# Reshaping a minibinder against Gp77, swap by swap

The starting design was a 94-residue minibinder that laid two helices against the Gp77 phage protein from Bifidobacterium magnum. All structures and effects described here came from computer prediction, and none was confirmed by experiment.

Target sequence: MSTRDIIAERDNGCCVRCGKYCIGQTASIHHRKRRSQANKRERDQPQNLVLLCGTGTTGCHGWAHANVADAQTMGYLLHSWEDPAARPVYTKDGWKQPLEDGTYKTIN

Starting binder sequence: QNALAGMSAKAKRAYLQREADKMMKHRAEMIKYRLAEVASGEISLSEYNEYGDEADEEWLQMIQLLESTGGMEKLAKKLKKELKKMKKKRKKLQ

Co-folded model of the target and the binder:
């Protein structure tokens, strides 16, 4: 089972920001911590990945790059020193902590 | 940003101190990690320098945030000195 398949299943094929169903449409498996700033262990772990609609310049994926401060607050973008396993992400269903097993833990 | 909203000045300084400490520790670990990747040929020296430049941009953002926060000037100066050292070391690899 690929990492892409795990993330699509975890996120029910929906953009974590807007909730739009993205299967068969333009969407991205987005790296919360940039590939250039992540070690090999964390780069492609489920904790570092979220489904966002659009591309780097369109949709919620594009929104995240155009609104870095807000995206960082919501956990769609992470600073290089942040641990994806310790930073929650704000989803359509509230705050969630992505887990290594490819599921979420709900955060209050 | 929401992490700083509603914090007292003392709480804000403590938070930024902890974040800066994490940044410094992580940067030291990543430098070791990237140098090993250069030695193994997994990345080029050009890629190493590019990754270093991106990390330097984050350091500059933290420095600016510390300079705009009262009472953190000493930490900002420390980060500036360390940034200068890291840039010099990276240039020597060329």
């Amino acid at each position: 089972m690929s990492t892409r398949d795990i993330i699509a299943e975890r996120d029910n094929g929906c953009c974590v920001r807007c909730g739009k169903y993205c299967i068969g449409q333009t969407a991205s498996i987005h790296h919360r911590k940039r590939r250039s700033q992540a070690n090999k262990r964390e780069r492609d772990q489920p904790q570092n990945l979220v489904l966002l609609c659009g591309t780097g310049t369109t949709g919620c994926h594009g929104w995240a790059h155009a609104n870095v401060a807000d995206a960082q607050t919501m956990g769609y973008l992470l600073h290089s020193w942040e641990d994806p396993a310790a930073r929650p992400v704000y989803t359509k269903d509230g705050w969630k902590q992505p887990l290594e097993d490819g599921t979420y833990k709900t955060i209050n | 940003q929401n992490a700083l909203a509603g914090m007292s000045a003392k709480a804000k300084r403590a938070y930024l101190q902890r974040e800066a400490d994490k940044m410094m520790k992580h940067r030291a670990e990543m430098i070791k990690y990237r140098l090993a990747e250069v030695a193994s040929g997994e990345i080029s020296l050009s890629e190493y320098n590019e990754y270093g430049d991106e990390a330097d941009e984050e350091w500059l953002q933290m420095i600016q945030l510390l300079e705009s926060t009262g009472g953190m000037e000493k930490l900002a100066k420390k980060l500036k000195k360390e940034l200068k050292k890291m840039k010099k070391k990276r240039k020597k690899l060329q």

At one end of the site, the binder's E19, K22, M23, H26, E58 and M62 gathered around target W81. At the other, the binder's Y33, R34, E42, Y51 and E54 met the polar target stretch from R34 to K40. Both chains have an R34 and an E42, so target residues are always labelled as such.

## E54D

The E54D swap shortened an acidic side chain in the second helix, and the predicted effect was positive. Aspartate kept the salt bridge to target R34 and the hydrogen bond to target S36, and it added packing against target R34 and Q37. Binder Y51 and E58 also gained contacts with target Q37, suggesting that the shorter acid let the helix fit more closely. This mutant became the running best.

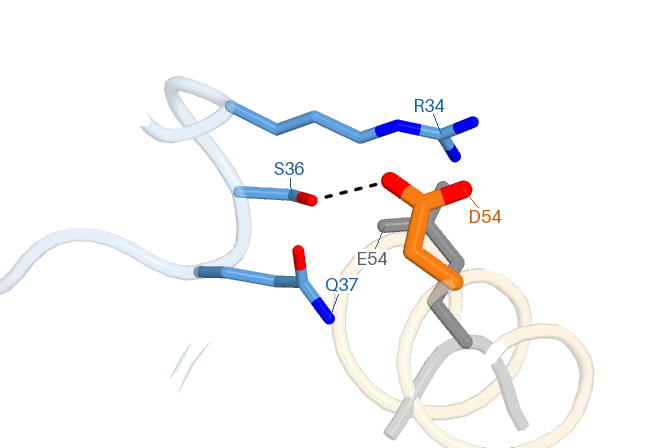
E54D beside target R34, S36 and Q37, with the old side chain in gray, the new one in orange and target residues in blue. In every panel, a dashed line is a polar contact in that particular model; the text counts only contacts that most of the models share.

## E19R

In the first helix, E19R had a strongly negative predicted effect. Glutamate had rested against target W81 and hydrogen-bonded to it, whereas the arginine mutant could not be placed reliably on the target. An arginine side chain cannot accept a hydrogen bond from the tryptophan ring, which may be part of the reason. E19 stayed.

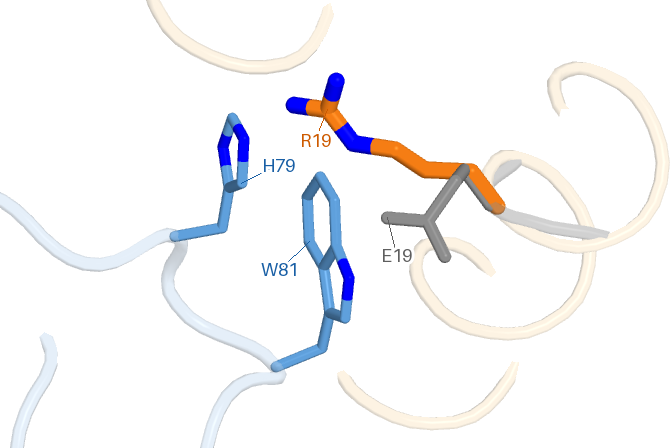
E19R laid onto the earlier design's pose, with target H79 and W81.

## E37R/E50R

E37R/E50R reversed a charge on each helix, and the predicted effect was strongly negative. E37 had grazed target K40 and E50 had leaned on target S36; with both changed, no dependable arrangement emerged. Repulsion from this basic stretch of the target was a plausible cause, though neither swap was tested alone. Both were dropped.

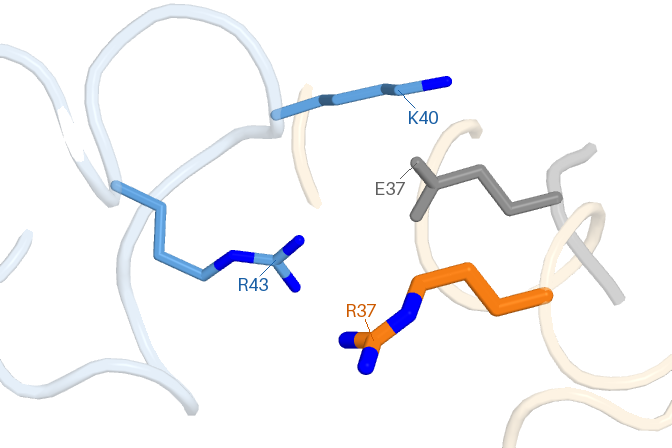
E37R with target K40 and R43.

## A55G

For A55G, in the second helix, the predicted effect was negative. Alanine had only brushed target Q37, and glycine made no lasting contact. Packing also disappeared between binder Y51 and target Q37, and between binder D54 and target R34. Glycine may have loosened the helix as well as removing a little surface, and it was not kept.

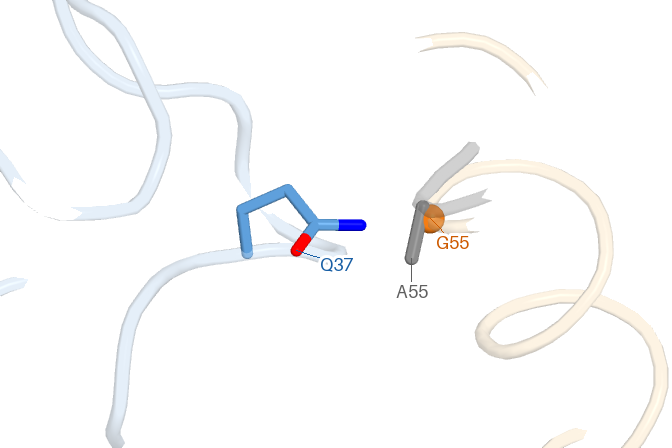
A55G with target Q37.

## A55F

At the same position, A55F had a positive predicted effect. The phenyl ring lay against target Q37 and S80, apparently filling space between the two parts of the site that alanine and glycine left open. Binder R34 gained a hydrogen bond to the backbone of target R35 and D54 settled against target S36, although Y51 lost touch with target Q37. The running best now carried E54D/A55F.

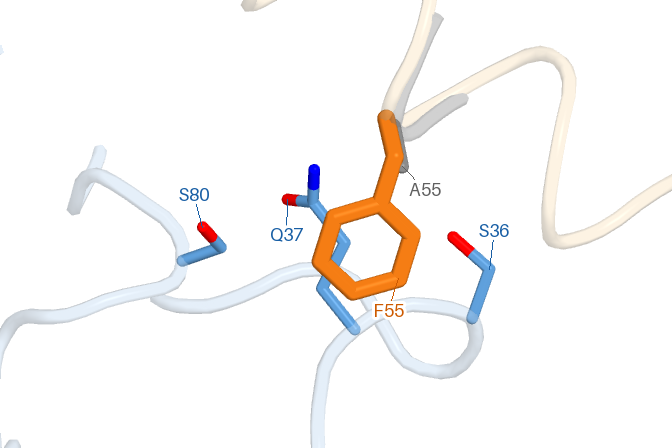
A55F with target S36, Q37 and S80.

## E19D/D54N

Shortening one acid and neutralizing another with E19D/D54N gave a negative predicted effect. D19 still touched target W81 but no longer hydrogen-bonded to it. N54 hydrogen-bonded to target R34 and S36 but gave up the salt bridge, and binder E58 lost its bond to target Q37. Either swap could have been responsible, and neither was carried forward.

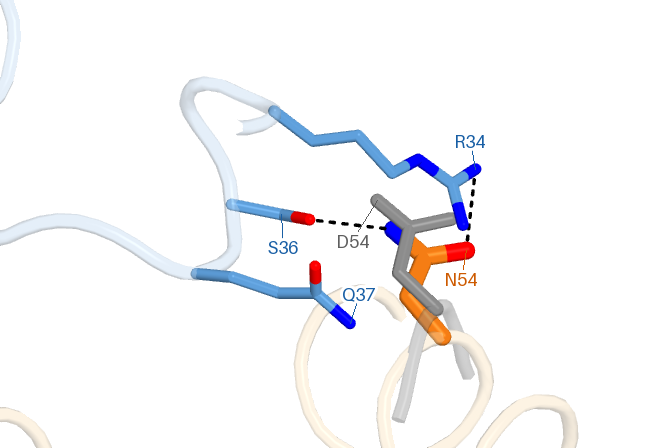
D54N with target R34, S36 and Q37.

## H26Y/Y33E

The predicted effect of H26Y/Y33E, both in the first helix, was positive. Like histidine, Y26 sat against target S80 and W81. It traded a hydrogen bond to the backbone of target S80 for bonds to target E42 and the backbone of target Q37 and N39, presumably through the longer reach of its hydroxyl.

E33 preserved the old tyrosine's contacts with target N39 and the backbone of target K40. Elsewhere, binder E37 gained a salt bridge to target K40, while E57 lost one to target R34. The contacts changed more at position 26 than at 33, but the credit belonged to the pair, which joined the running best.

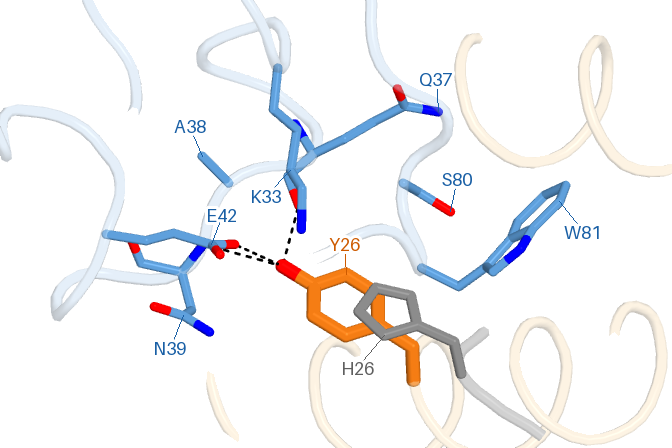
H26Y with target K33, Q37, A38, N39, E42, S80 and W81.

## E29S

E29S, in the first helix, left the prediction essentially unchanged. Neither side chain held a consistent contact with the target. A new salt bridge between binder E33 and target R43 came with the loss of D54's packing against target Q37, and the running best kept E29.

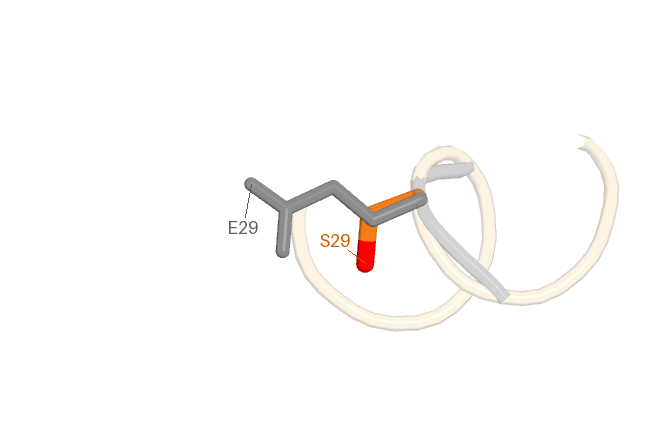
E29S, with no target residue near enough to be drawn.

## M23K

With M23K, also in the first helix, the predicted effect was strongly negative. Methionine had lain against target W81, and the lysine mutant's position on the target was uncertain. The side chains are similar in length, so the likely trouble was bringing a charge into a nonpolar contact. M23 was retained.

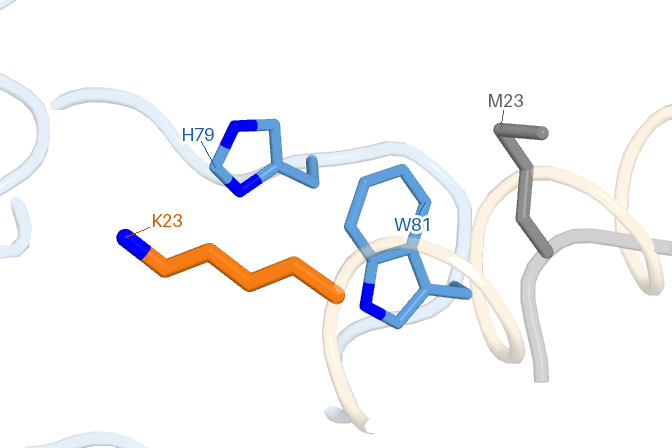
M23K laid onto the earlier design's pose, with target H79 and W81.

## N2D

Near the binder's amino terminus, the loop swap N2D had a neutral predicted effect. Asparagine made only glancing contact with target T73 in the running best, and aspartate made none that persisted. This edge of the interface seemed to contribute little, and the swap was left out.

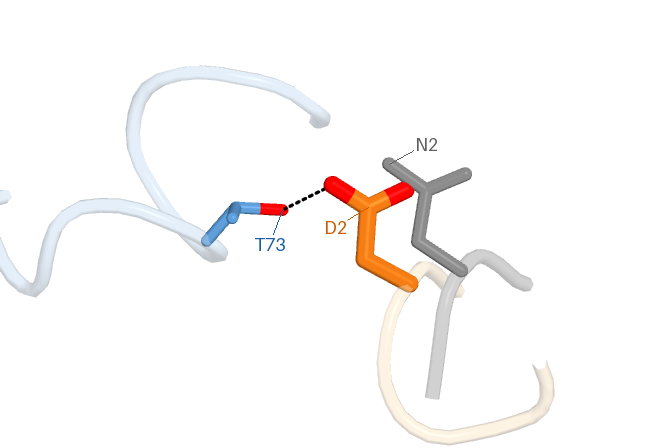
N2D with target T73.

## F55Y/M62V

F55Y/M62V altered the second helix, with a negative predicted effect. Y55 kept the ring's contacts and added a hydrogen bond to the backbone of target Q37, while valine, like methionine, touched target W81. However, binder D54 lost packing against target R34 and Q37, and E58 lost its bond to target Q37. These losses may have outweighed the new bond, and the running best stood.

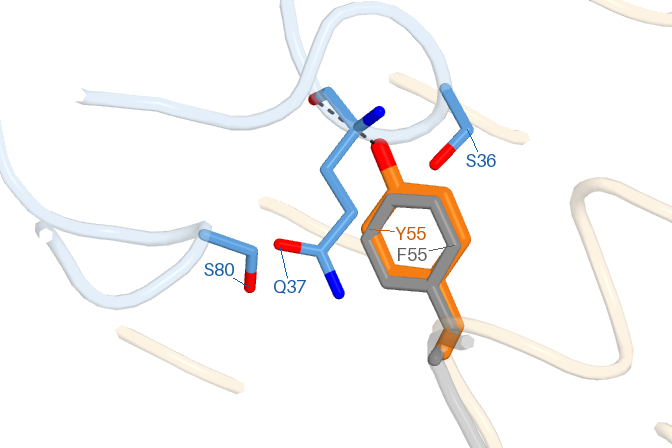
F55Y with target S36, Q37 and S80.

## E33Q

Removing a first-helix charge with E33Q made no appreciable difference to the prediction. Glutamine stayed against target N39 but lacked glutamate's hydrogen bond to the backbone of target K40. Neither that bond nor the charge appeared essential, although E33 remained in the running best.

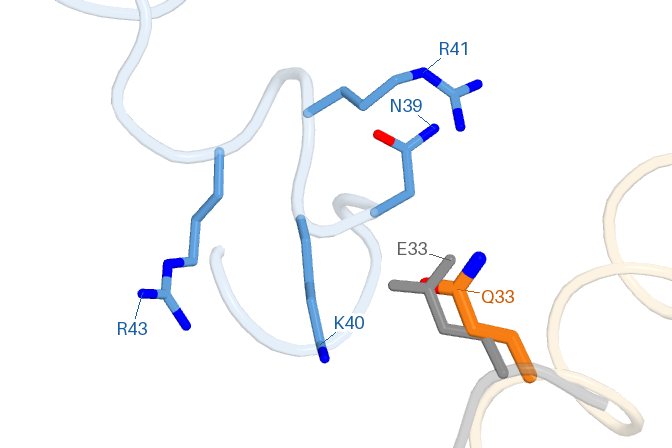
E33Q with target N39, K40, R41 and R43.

## M62V

On its own, M62V had a neutral predicted effect. The smaller nonpolar side chain still reached target W81, which apparently sufficed. This pointed to F55Y, alone or in combination with valine, as the source of the earlier pair's decline. M62 was kept.

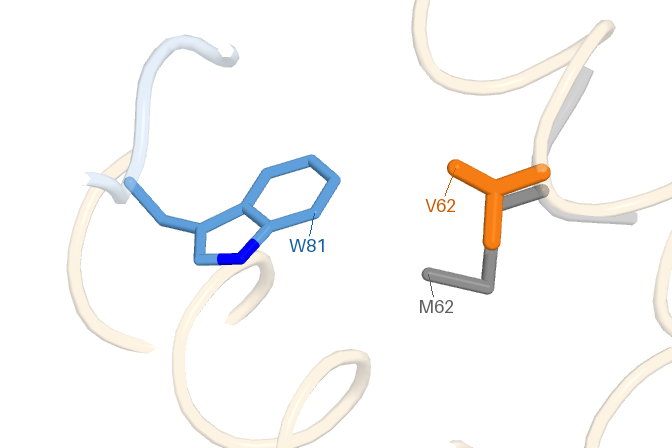
M62V with target W81.

## M30L

M30L exchanged one nonpolar residue for another in the first helix, and the predicted effect was strongly negative. Methionine had fitted against target A38 and N39, whereas leucine met target Q37 and N39. Binder E37 switched its salt bridge from target K40 to target R43, and D54 lost both its packing against target R34 and its backbone's hydrogen bond to target Q37. Branched leucine may have shifted the fit where flexible methionine could adapt, so M30 stayed.

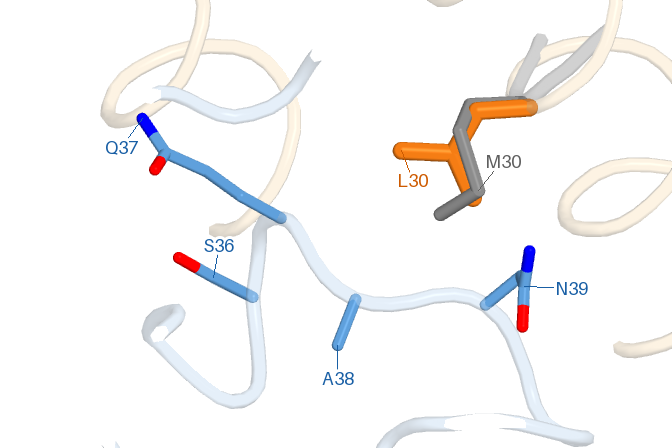
M30L with target S36, Q37, A38 and N39.

## E58S

The second-helix swap E58S produced a large negative predicted effect. Glutamate had hydrogen-bonded to target Q37 and to the side chain and backbone of target S80, while resting against target W81. With serine, no trustworthy complex was modelled. It was probably too short to link these parts of the site, and it was discarded.

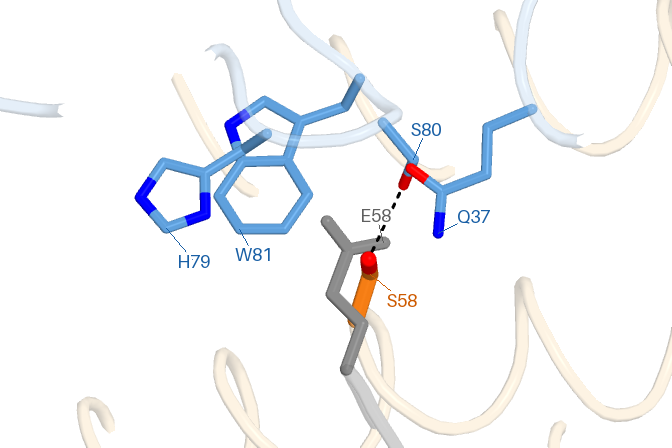
E58S with target Q37, H79, S80 and W81.

## E33H/F55Y

For E33H/F55Y, a swap in each helix, the predicted effect was strongly negative. Histidine kept neither of glutamate's contacts with target N39 and K40. Y55 again bonded to the backbone of target Q37, and D54 again lost packing against target R34 and Q37. Binder R34 also lost its bond to the backbone of target R35. The recurring pattern cast suspicion on the tyrosine hydroxyl, but its share could not be separated from histidine's. Neither swap was adopted.

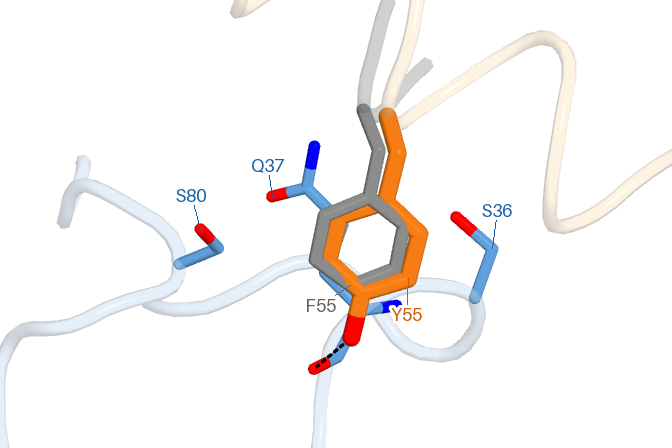
F55Y with target S36, Q37 and S80.

## The final design: H26Y/Y33E/E54D/A55F

The best design overall carried H26Y/Y33E/E54D/A55F. Relative to the start, the combined predicted effect was strongly positive, and the interface was modelled with confidence.

Final binder sequence: QNALAGMSAKAKRAYLQREADKMMKYRAEMIKERLAEVASGEISLSEYNEYGDDFDEEWLQMIQLLESTGGMEKLAKKLKKELKKMKKKRKKLQ

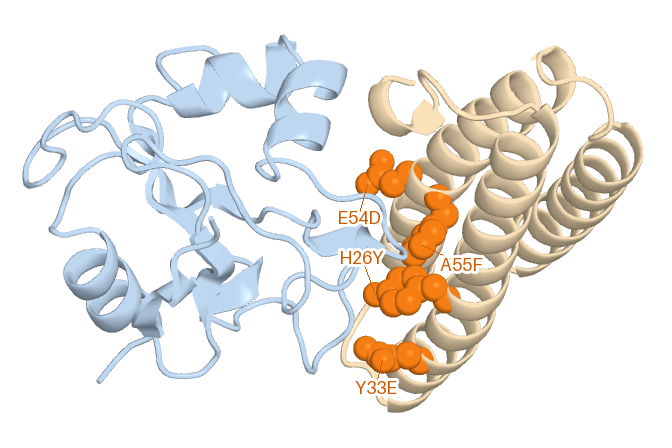
The whole final complex, with the target in pale blue, the binder in pale orange and side chains that differ from the start as orange spheres.

## What this target wants from a binder

Around target W81, the predictions favored glutamate at binder position 19 as a hydrogen-bond acceptor, methionine at 23 for packing, and a nonpolar residue at 62, where methionine and valine both served. They also favored side chains spanning target Q37 and S80: phenylalanine at 55, glutamate at 58, and tyrosine at 26, which was introduced only alongside Y33E.

Along the basic target stretch from R34 to K40, the preferred designs had a short acid at 54 and unbranched methionine at 30. Binder R34 held the target backbone there, while binder E37 and E42 paired with target K40. Position 33 accepted glutamate or glutamine, and the swaps at 2 and 29 mattered little.

The predictions argued against positive charge at 19 or 23, or at 37 and 50 together, and against glycine at 55, leucine at 30, serine at 58 and the E19D/D54N pair. Both mutants with tyrosine at 55 also fell behind despite its extra hydrogen bond, so a new contact was best judged together with what its neighbors lost.